The target is a pentapeptide repeat-containing protein from Brevibacillus, possibly just one domain of it.

Target sequence: MDELHRVPGLLGVQFAYADLEGADFRHSRLYHANFHGANMRNAVFFEKDRERFALSVAQRQQIEWKTE

Starting nanobody: DVQLVESGGGSVQAGGSLRLSCAASGKTDSILIMGWFRQAPGKEREGVAAGVIGARYRYYADSVKGRFTVSLDNAENTVYLQMNSLKPEDTALYYCAALDKGSRSSGFEIYFDYWGQGTQVTVSS

The two are predicted to dock like this:
């Protein structure tokens, strides 16, 4: 039943080395997505999620953090 | 709840072009990724191309790089797939799919939440 709407997407779509500049991750729950090497300049996240995503220190410094 | 409707499929000779469209309706402001999958008879469904809403990042399967272009029109909640230099092996049922921002990954796998019913593309030699 729970698998009726699940299909492996791009088979582990990974954001490694992706250009995610300006992408809006507010309200996202993709906490385990792979952001290794990705460009996060001006990507948008909620401040409350700062520690929930697998982000490097450098990436956290690139990100535009928003309160609610 | 998001509904996806594909269009633009059809028959074409090898070397030809087709443009697929997918219109999204419902709670579309929650969509993070839109993209295209395909399934040929007797084969597993595979990812073809996808884009991240609001970013320049685009994914393409190796088999379609340089021939297919995915584009996103946020104003119309529509994703397009421009397919050029078509080959018989591109024959498949093409599905539009979307990933909700609230979706949860399972390890490094991302499961798309919303799917269209598919549009047939047939390429004859």
């Amino acid at each position: 039943m729970d698998e009726l709407h699940r299909v492996p997407g791009l088979l582990g779509v990974q954001f490694a080395y992706a250009d995610l500049e300006g992408a809006d991750f507010r309200h996202s729950r993709l906490y385990h997505a792979n952001f290794h090497g990705a460009n996060m300049r001006n990507a948008v996240f909620f401040e409350k999620d700062r520690e929930r995503f697998a982000l490097s220190v450098a990436q956290r410094q690139q990100i535009e953090w928003k309160t609610e | 709840d998001v509904q996806l409707v594909e269009s633009g499929g059809g028959s074409v000779q090898a070397g030809g072009s087709l443009r697929l469209s997918c219109a999204a309706s419902g709670k579309t402001d929650s969509i993070l990724i839109m993209g295209w999958f395909r399934q040929a008879p007797g084969k597993e469904r595979e990812g073809v191309a996808a884009g991240v809403i609001g970013a320049r990042y685009r994914y393409y399967a190796d088999s379609v790089k340089g021939r297919f272009t995915v584009s996103l029109d946020n104003a119309e909640n529509t994703v397009y797939l421009q397919m050029n230099s078509l080959k018989p092996e591109d024959t498949a049922l093409y599905y539009c799919a979307a990933l909700d921002k609230g979706s949860r990954s399972s390890g490094f796998e991302i499961y798309f939440d919303y799917w269209g019913q598919g549009t047939q593309v047939t390429v004859s030699s």

The site lay in the target's loops between Pro8 and Ala33, a mix of hydrophobic and polar residues. Nanobody numbering is sequential along the chain, and every swap was in the nanobody. All structures, and all verdicts on whether binding rose, fell or held, were computed rather than measured.

## Step 1: Ser103, Phe108, Tyr111

The run began with S103T, F108Y and Y111S in CDR3. Ser103 and Phe108 only grazed the target, while Tyr111 lay against target Arg6. Predicted binding was essentially unchanged, and the parent sequence stayed. Thr103 and Tyr108 remained marginal and Ser111 made no lasting contact, suggesting that the Arg6 contact was dispensable.

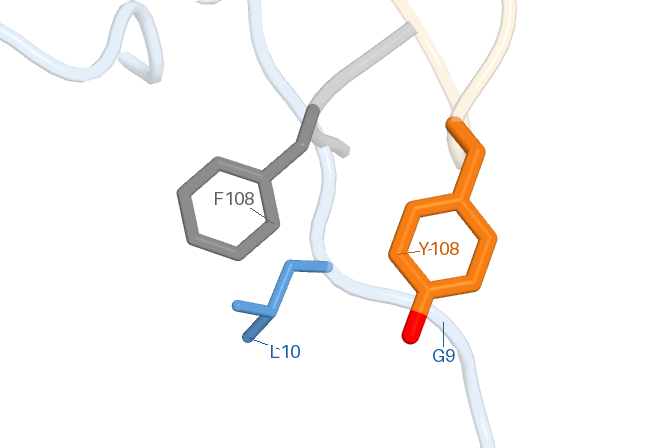
F108Y near target Gly9 and Leu10, with the old binder laid onto the new pose; in close-ups, old side chains are gray, new ones orange and target residues blue. In every panel, a dashed line is a polar contact in that particular model; the discussion ignores those that don't recur across predictions.

## Step 2: Tyr59, Arg104, Tyr111

Next came Y59D, R104Y and Y111S. Tyr59 in CDR2 rested on target Leu10, Arg104 on target Arg29, and Tyr111 on target Arg6. The trio was predicted to improve binding and became the parent sequence. Asp59 hydrogen-bonded to the target's Leu11 backbone, Tyr104 covered its Arg29 and Tyr31, and Ser111 stayed free. Binder Ala50 also reached target Leu10. Removing a positive charge beside another plausibly helped, though no swap was isolated.

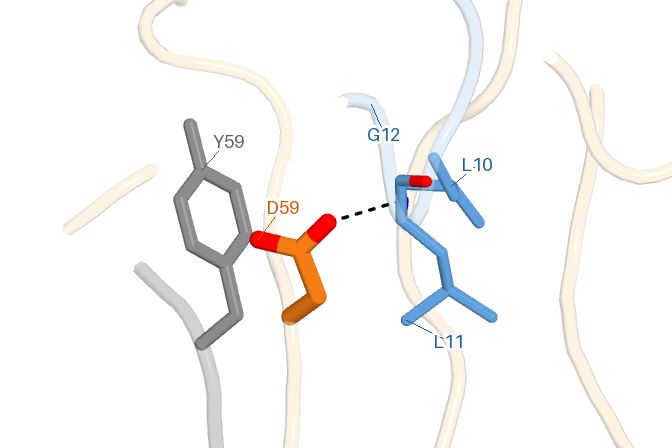
Y59D with target Leu10, Leu11 and Gly12.

## Step 3: Ile33, Gly102, Tyr104

I33W, G102R and Y104F changed a CDR1 isoleucine touching target Leu11 and Phe15, a glycine skimming target His27 and Arg29, and the new tyrosine. By the model, the variant was far less likely to bind, and it had no reliable pose. Tryptophan may have been too bulky, or arginine repelled by target Arg29.

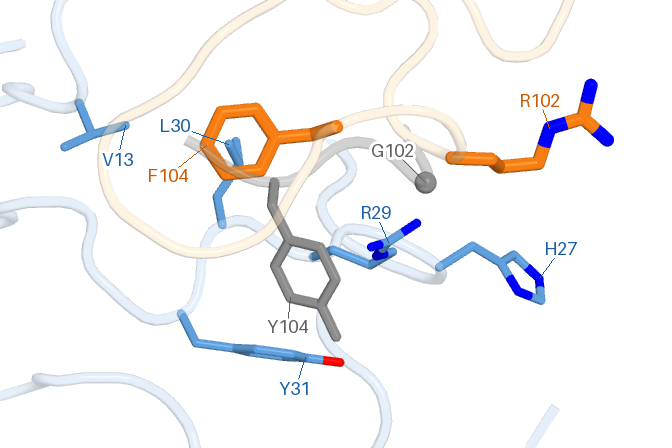
Y104F and G102R with target His27, Arg29 and Tyr31.

## Step 4: Lys101, Tyr104, Ile110

This step combined K101P, Y104S and I110G. Lys101 made backbone hydrogen bonds with target Ser28 and Arg29, Tyr104 covered target Arg29 and Tyr31, and Ile110 met target Leu11 and Gln14. Binding was predicted to diminish sharply, with no trustworthy complex. Proline lacks a backbone NH and the other swaps removed packing surface, so any could have contributed.

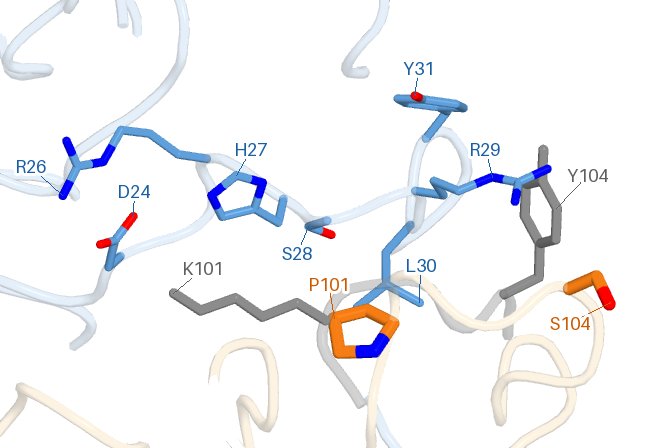
K101P and Y104S with target Asp24, Ser28, Arg29 and Tyr31.

## Step 5: Arg56, Ser103, Glu109

R56H, S103G and E109D altered residues that merely brushed the target, at Asp19, Arg29/Leu30 and Gln14 respectively. Together they were predicted to impair binding severely. The model could not place the nanobody confidently, and such faint contacts do not explain why.

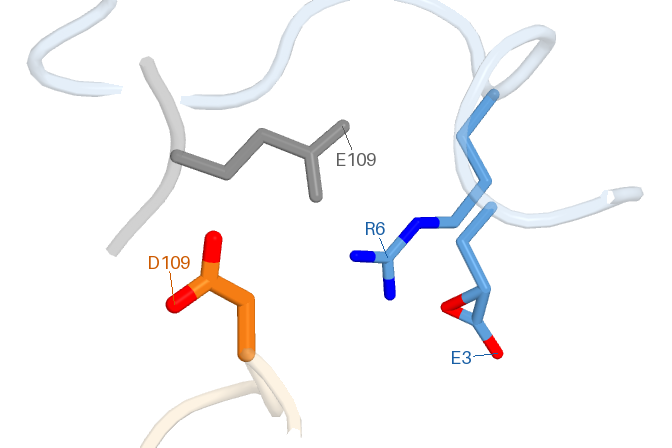
E109D near target Glu3 and Arg6, with the variant laid onto the earlier pose.

## Step 6: Glu109

E109P alone replaced the glutamate grazing target Gln14. The variant was less likely to bind, by the model, and was set aside. Pro109 settled against target His5, outside the main site; its rigid ring may have suited this version of CDR3 poorly.

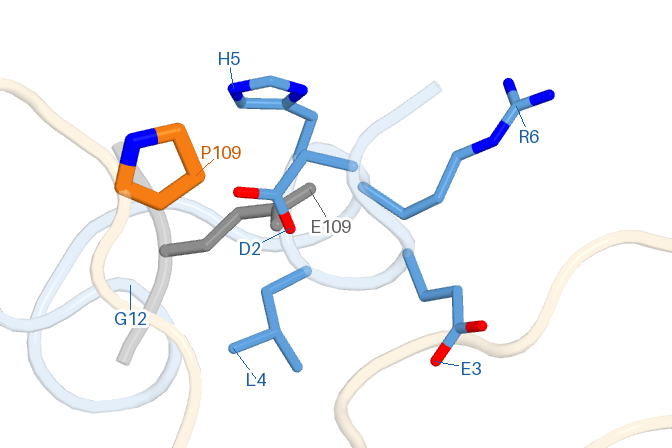
E109P with target His5, Arg6 and Gly12.

## Step 7: Leu32, Ser105, Phe108

L32G, S105V and F108M followed. Leu32 in CDR1 leaned on target Phe25, Ser105 hydrogen-bonded to target Gln14, and Phe108 skimmed target Gly12 and Gln14. The swaps were predicted to diminish binding greatly, leaving no dependable pose. Losing the leucine's hydrophobic surface or the serine's hydroxyl could have been responsible.

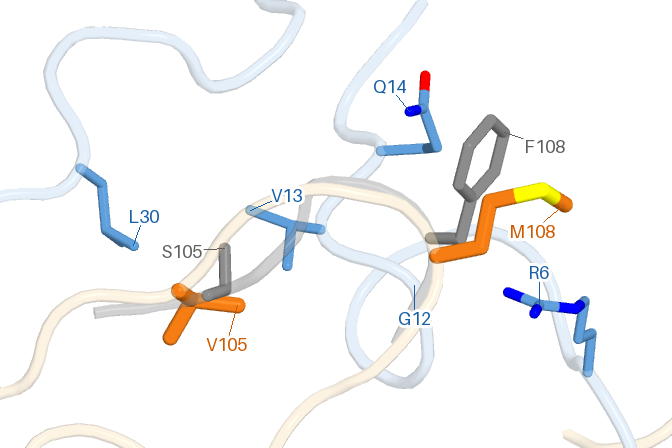
S105V and F108M with target Gly12, Val13 and Gln14.

## Step 8: Gly107, Phe108, Glu109

G107S, F108Y and E109P rewrote adjacent CDR3 positions. Gly107's backbone hydrogen-bonded to target Gln14, which Phe108 and Glu109 only brushed. This set was predicted to boost binding strongly and became the parent sequence.

Ser107 had no stable contact, but Tyr108 nestled against target Val13, Gln14, His32 and Ala33, and Pro109 against target Gly12. Binder Tyr104 gained target His32, and binder Ile33 gained target Leu10. Neither Tyr108 nor Pro109 had brought an improvement earlier, so the swaps probably reshaped the loop cooperatively.

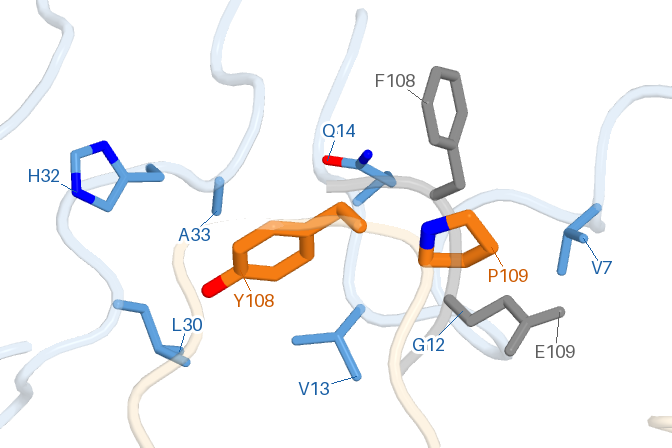
F108Y and E109P with target Gly12, Val13, Gln14, His32 and Ala33.

## Step 9: Asp59, Tyr108, Asp113

D59Y, Y108E and D113E came next. Asp59 now bonded to the target's Leu10 backbone, Tyr108 occupied its new site, and Asp113 had no regular partner. The model found this variant much less likely to bind and gave no credible pose. Losing Asp59's hydrogen bond and putting charge against target Val13 and Ala33 were both plausible causes.

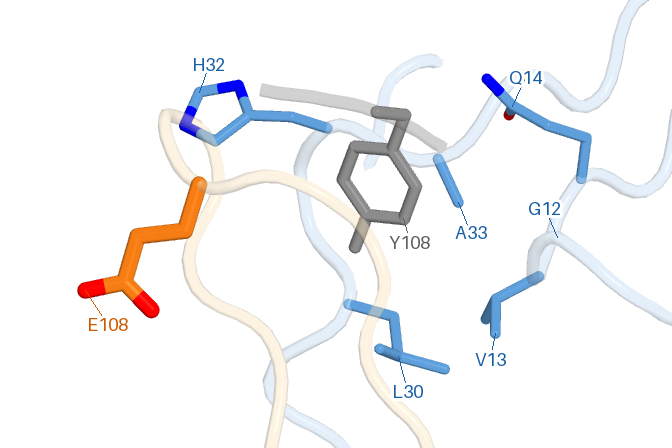
Y108E with target Val13, Gln14, His32 and Ala33, the variant laid onto the earlier pose.

## Step 10: Tyr104, Pro109, Ile110

The swaps were Y104G, P109L and I110L. Tyr104 spanned target Arg29, Tyr31 and His32, hydrogen-bonding to the last; Pro109 touched target Gly12; Ile110 paired backbones with that glycine and touched target Val13. Predicted binding was badly impaired. Gly104 scarcely reached the target, Leu109 lost contact, and Leu110 kept only Val13. Binder Tyr108 also left target Val13 and Gln14, suggesting a loosened loop.

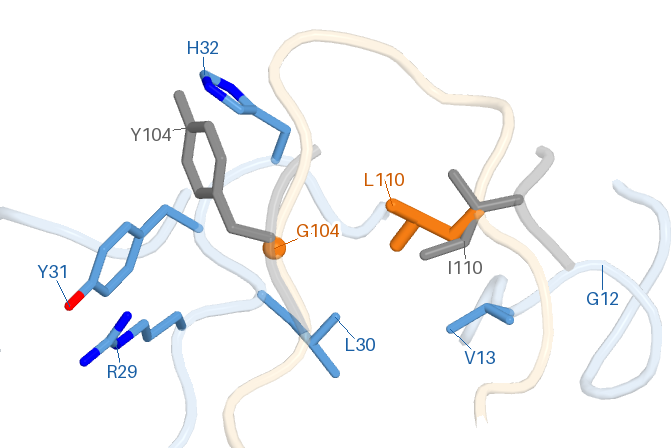
I110L and Y104G with target Gly12, Val13, Arg29, Tyr31 and His32.

## Step 11: Lys101

K101D reversed the charge of a lysine that formed a salt bridge with target Asp24 and hydrogen bonds along the neighbouring backbone. It was predicted to diminish binding drastically, and no convincing pose emerged. Aspartate probably turned attraction into repulsion.

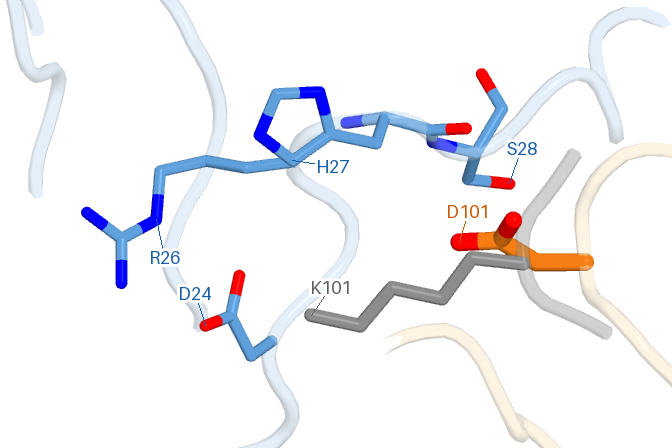
K101D with target Asp24, Arg26, His27 and Ser28.

## Step 12: Tyr108

Y108S removed the ring lying on target Val13, Gln14, His32 and Ala33. This left the nanobody far less likely to bind, by the model. Ser108 hydrogen-bonded to target Gln14, but binder Tyr104 lost its packing on target His32, and binder Pro109 left target Gly12. The ring apparently both filled the site and braced its neighbours.

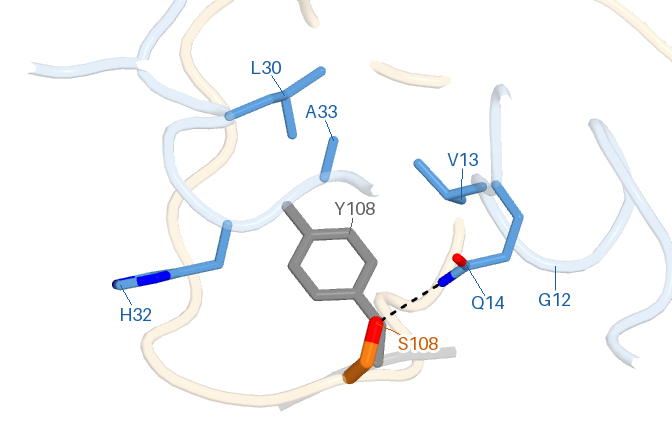
Y108S with target Val13, Gln14, His32 and Ala33.

## Step 13: Ile53, Ser106, Ile110

I53V and S106T changed residues barely reaching target Ala23 and His32, while I110S changed the isoleucine on target Gly12 and Val13. The combination was predicted to impair binding heavily. Val53 and Thr106 made no steady contact. Ser110 still touched target Val13 but lost the backbone pairing, and binder Tyr108 slipped off that valine. Isoleucine may have held this segment in register, though it was not tested alone.

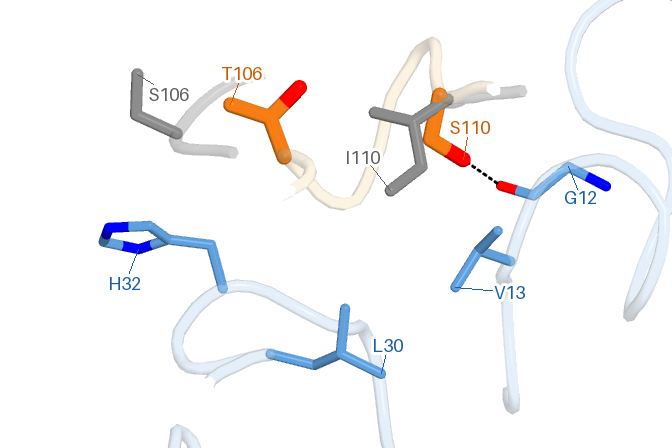
I110S and S106T with target Gly12, Val13 and His32.

## Step 14: Ala55

A55T enlarged a CDR2 alanine resting on target Leu20. It was predicted to improve binding and entered the parent sequence. Thr55 touched both Leu20 and Ala23 of the target, its short branch probably filling a shallow hydrophobic space.

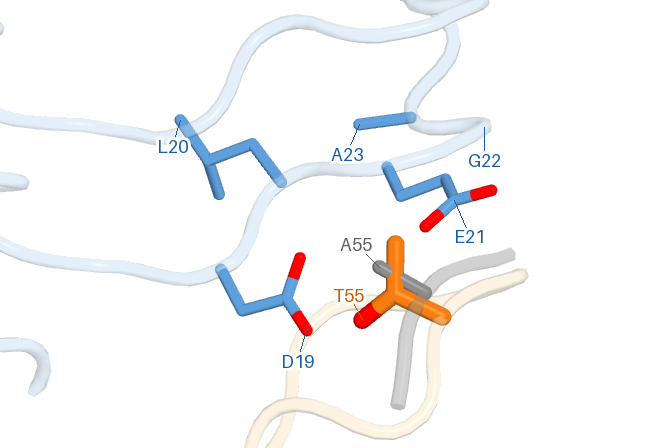
A55T with target Leu20 and Ala23.

## Step 15: Tyr104

Y104S, now alone, replaced the tyrosine spanning target Arg29, Tyr31 and His32. The model judged it less likely to bind. Ser104 retained only Arg29, while binder Ile33 and Leu99 lost target Val13 and Leu30 respectively. Serine was presumably too short to bridge the patch.

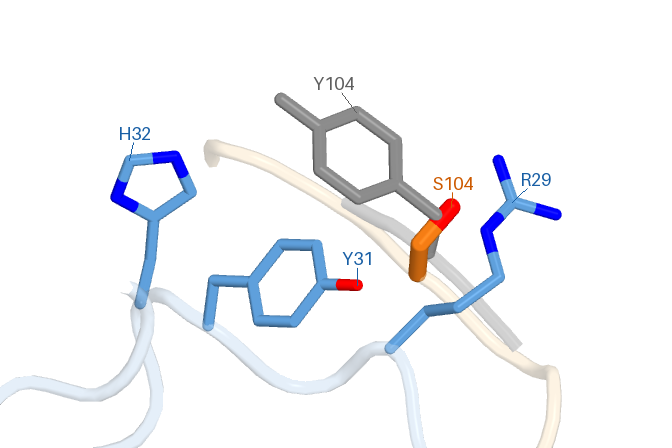
Y104S with target Arg29, Tyr31 and His32.

## Step 16: Thr55

T55N exchanged the threonine on target Leu20 and Ala23 for asparagine. Binding was predicted to diminish steeply. Asn55 instead hydrogen-bonded to the target backbone at Gln14 and Ala16, and binder Val52 left target Leu20. The polar amide seemed to favor a shifted pose at the expense of hydrophobic packing.

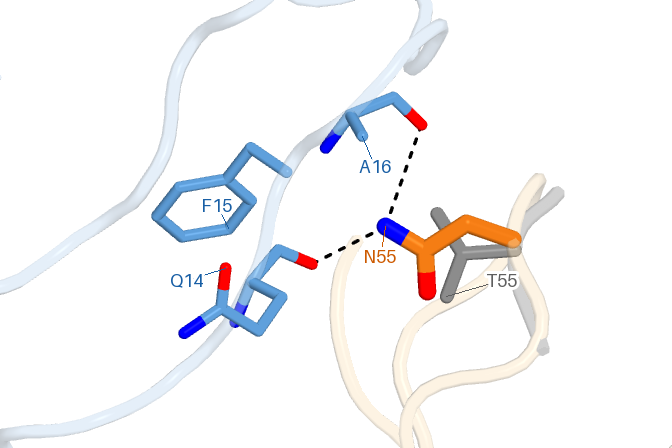
T55N with target Gln14, Phe15 and Ala16, the old binder laid onto the new pose.

## Step 17: Gly54, Tyr57, Gly102

This step made G54T, Y57L and G102Q. Gly54 skirted target Glu21 and Gly22, Tyr57 lay across target Leu10, Ala18 and Asp19, and Gly102's backbone bonded to target Arg29. They were predicted to impair binding greatly, with no pose to trust. Crowding at either glycine, or losing the ring, might explain it.

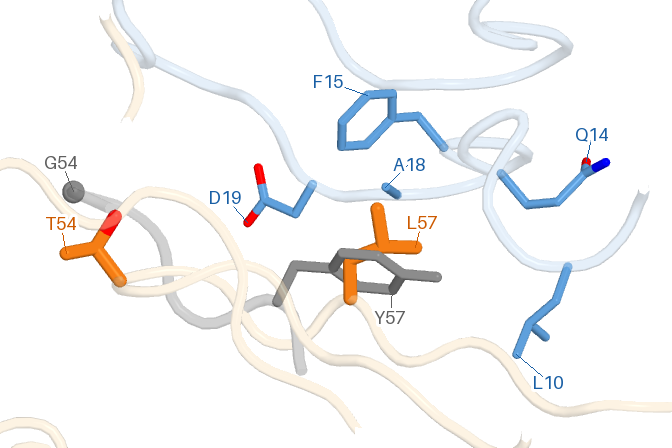
Y57L and G54T with target Leu10, Ala18 and Asp19.

## Step 18: Tyr57, Ser103, Phe112

Y57L returned with S103D and F112V. Tyr57 sat as before, Ser103 brushed target Arg29 and Leu30, and Phe112 pressed on target Leu11 and Val13. By the model, the variant was much less likely to bind, and its placement was uncertain. Shrinking both aromatics probably cost hydrophobic coverage, but neither swap was isolated.

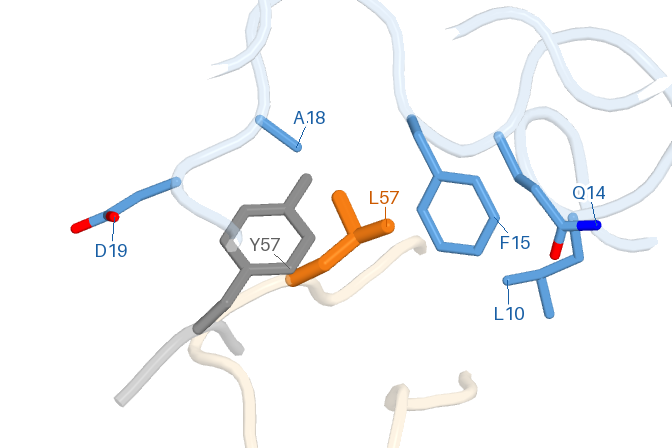
Y57L with target Leu10, Ala18 and Asp19.

## Step 19: Leu32

L32F enlarged the leucine against target Phe25. The swap was predicted to diminish binding substantially. Phe32 added target Phe15 and Leu30, but binder Ile33 lost target Val13, Val52 lost target Leu20, and Tyr104 lost its hydrogen bond to target His32. The larger ring may have wedged the surfaces apart.

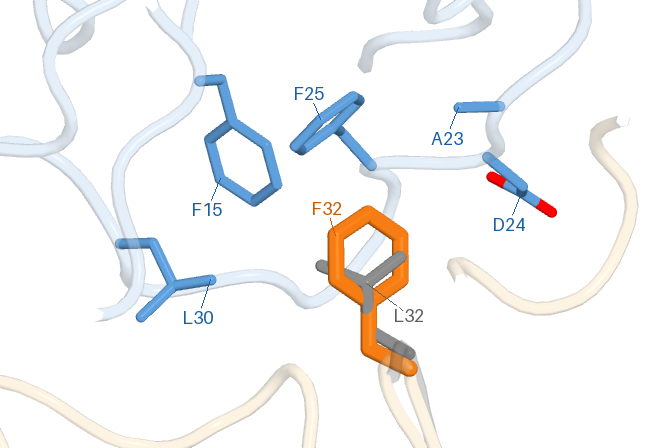
L32F with target Phe15, Phe25 and Leu30.

## What the target wants

The best design came from step 14 and carried A55T, Y59D, R104Y, G107S, F108Y, E109P and Y111S. It had a confidently modelled interface and was predicted to be far more likely to bind than the starting nanobody.

Final sequence: DVQLVESGGGSVQAGGSLRLSCAASGKTDSILIMGWFRQAPGKEREGVAAGVIGTRYRDYADSVKGRFTVSLDNAENTVYLQMNSLKPEDTALYYCAALDKGSYSSSYPISFDYWGQGTQVTVSS

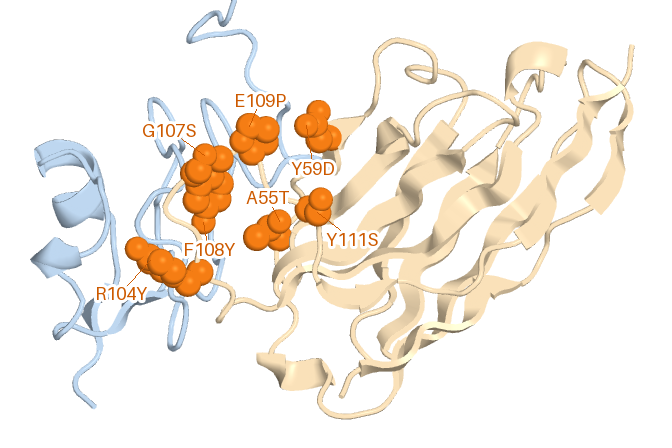
The final complex, with the target pale blue, the binder pale orange and side chains differing from the start as orange spheres.

The predictions favor a positive Lys101 facing target Asp24, with large aromatics at binder positions 104 and 108 covering target Arg29, Tyr31 and His32, and Val13, Gln14 and Ala33, respectively. They favor moderate bulk elsewhere: Leu32 on target Phe25, and compact Thr55 on target Leu20 and Ala23. On less direct evidence, they support keeping Ile33, Tyr57, Ile110 and Phe112 over the hydrophobic surface around target Leu10 to Phe15, Asp59 bonding to the target backbone, and Pro109 only alongside Ser107 and Tyr108.

They argue against negative charge at binder position 101, small side chains at 104 or 108, asparagine at 55 and phenylalanine at 32. A new contact was not enough when it came at the expense of the surrounding ones.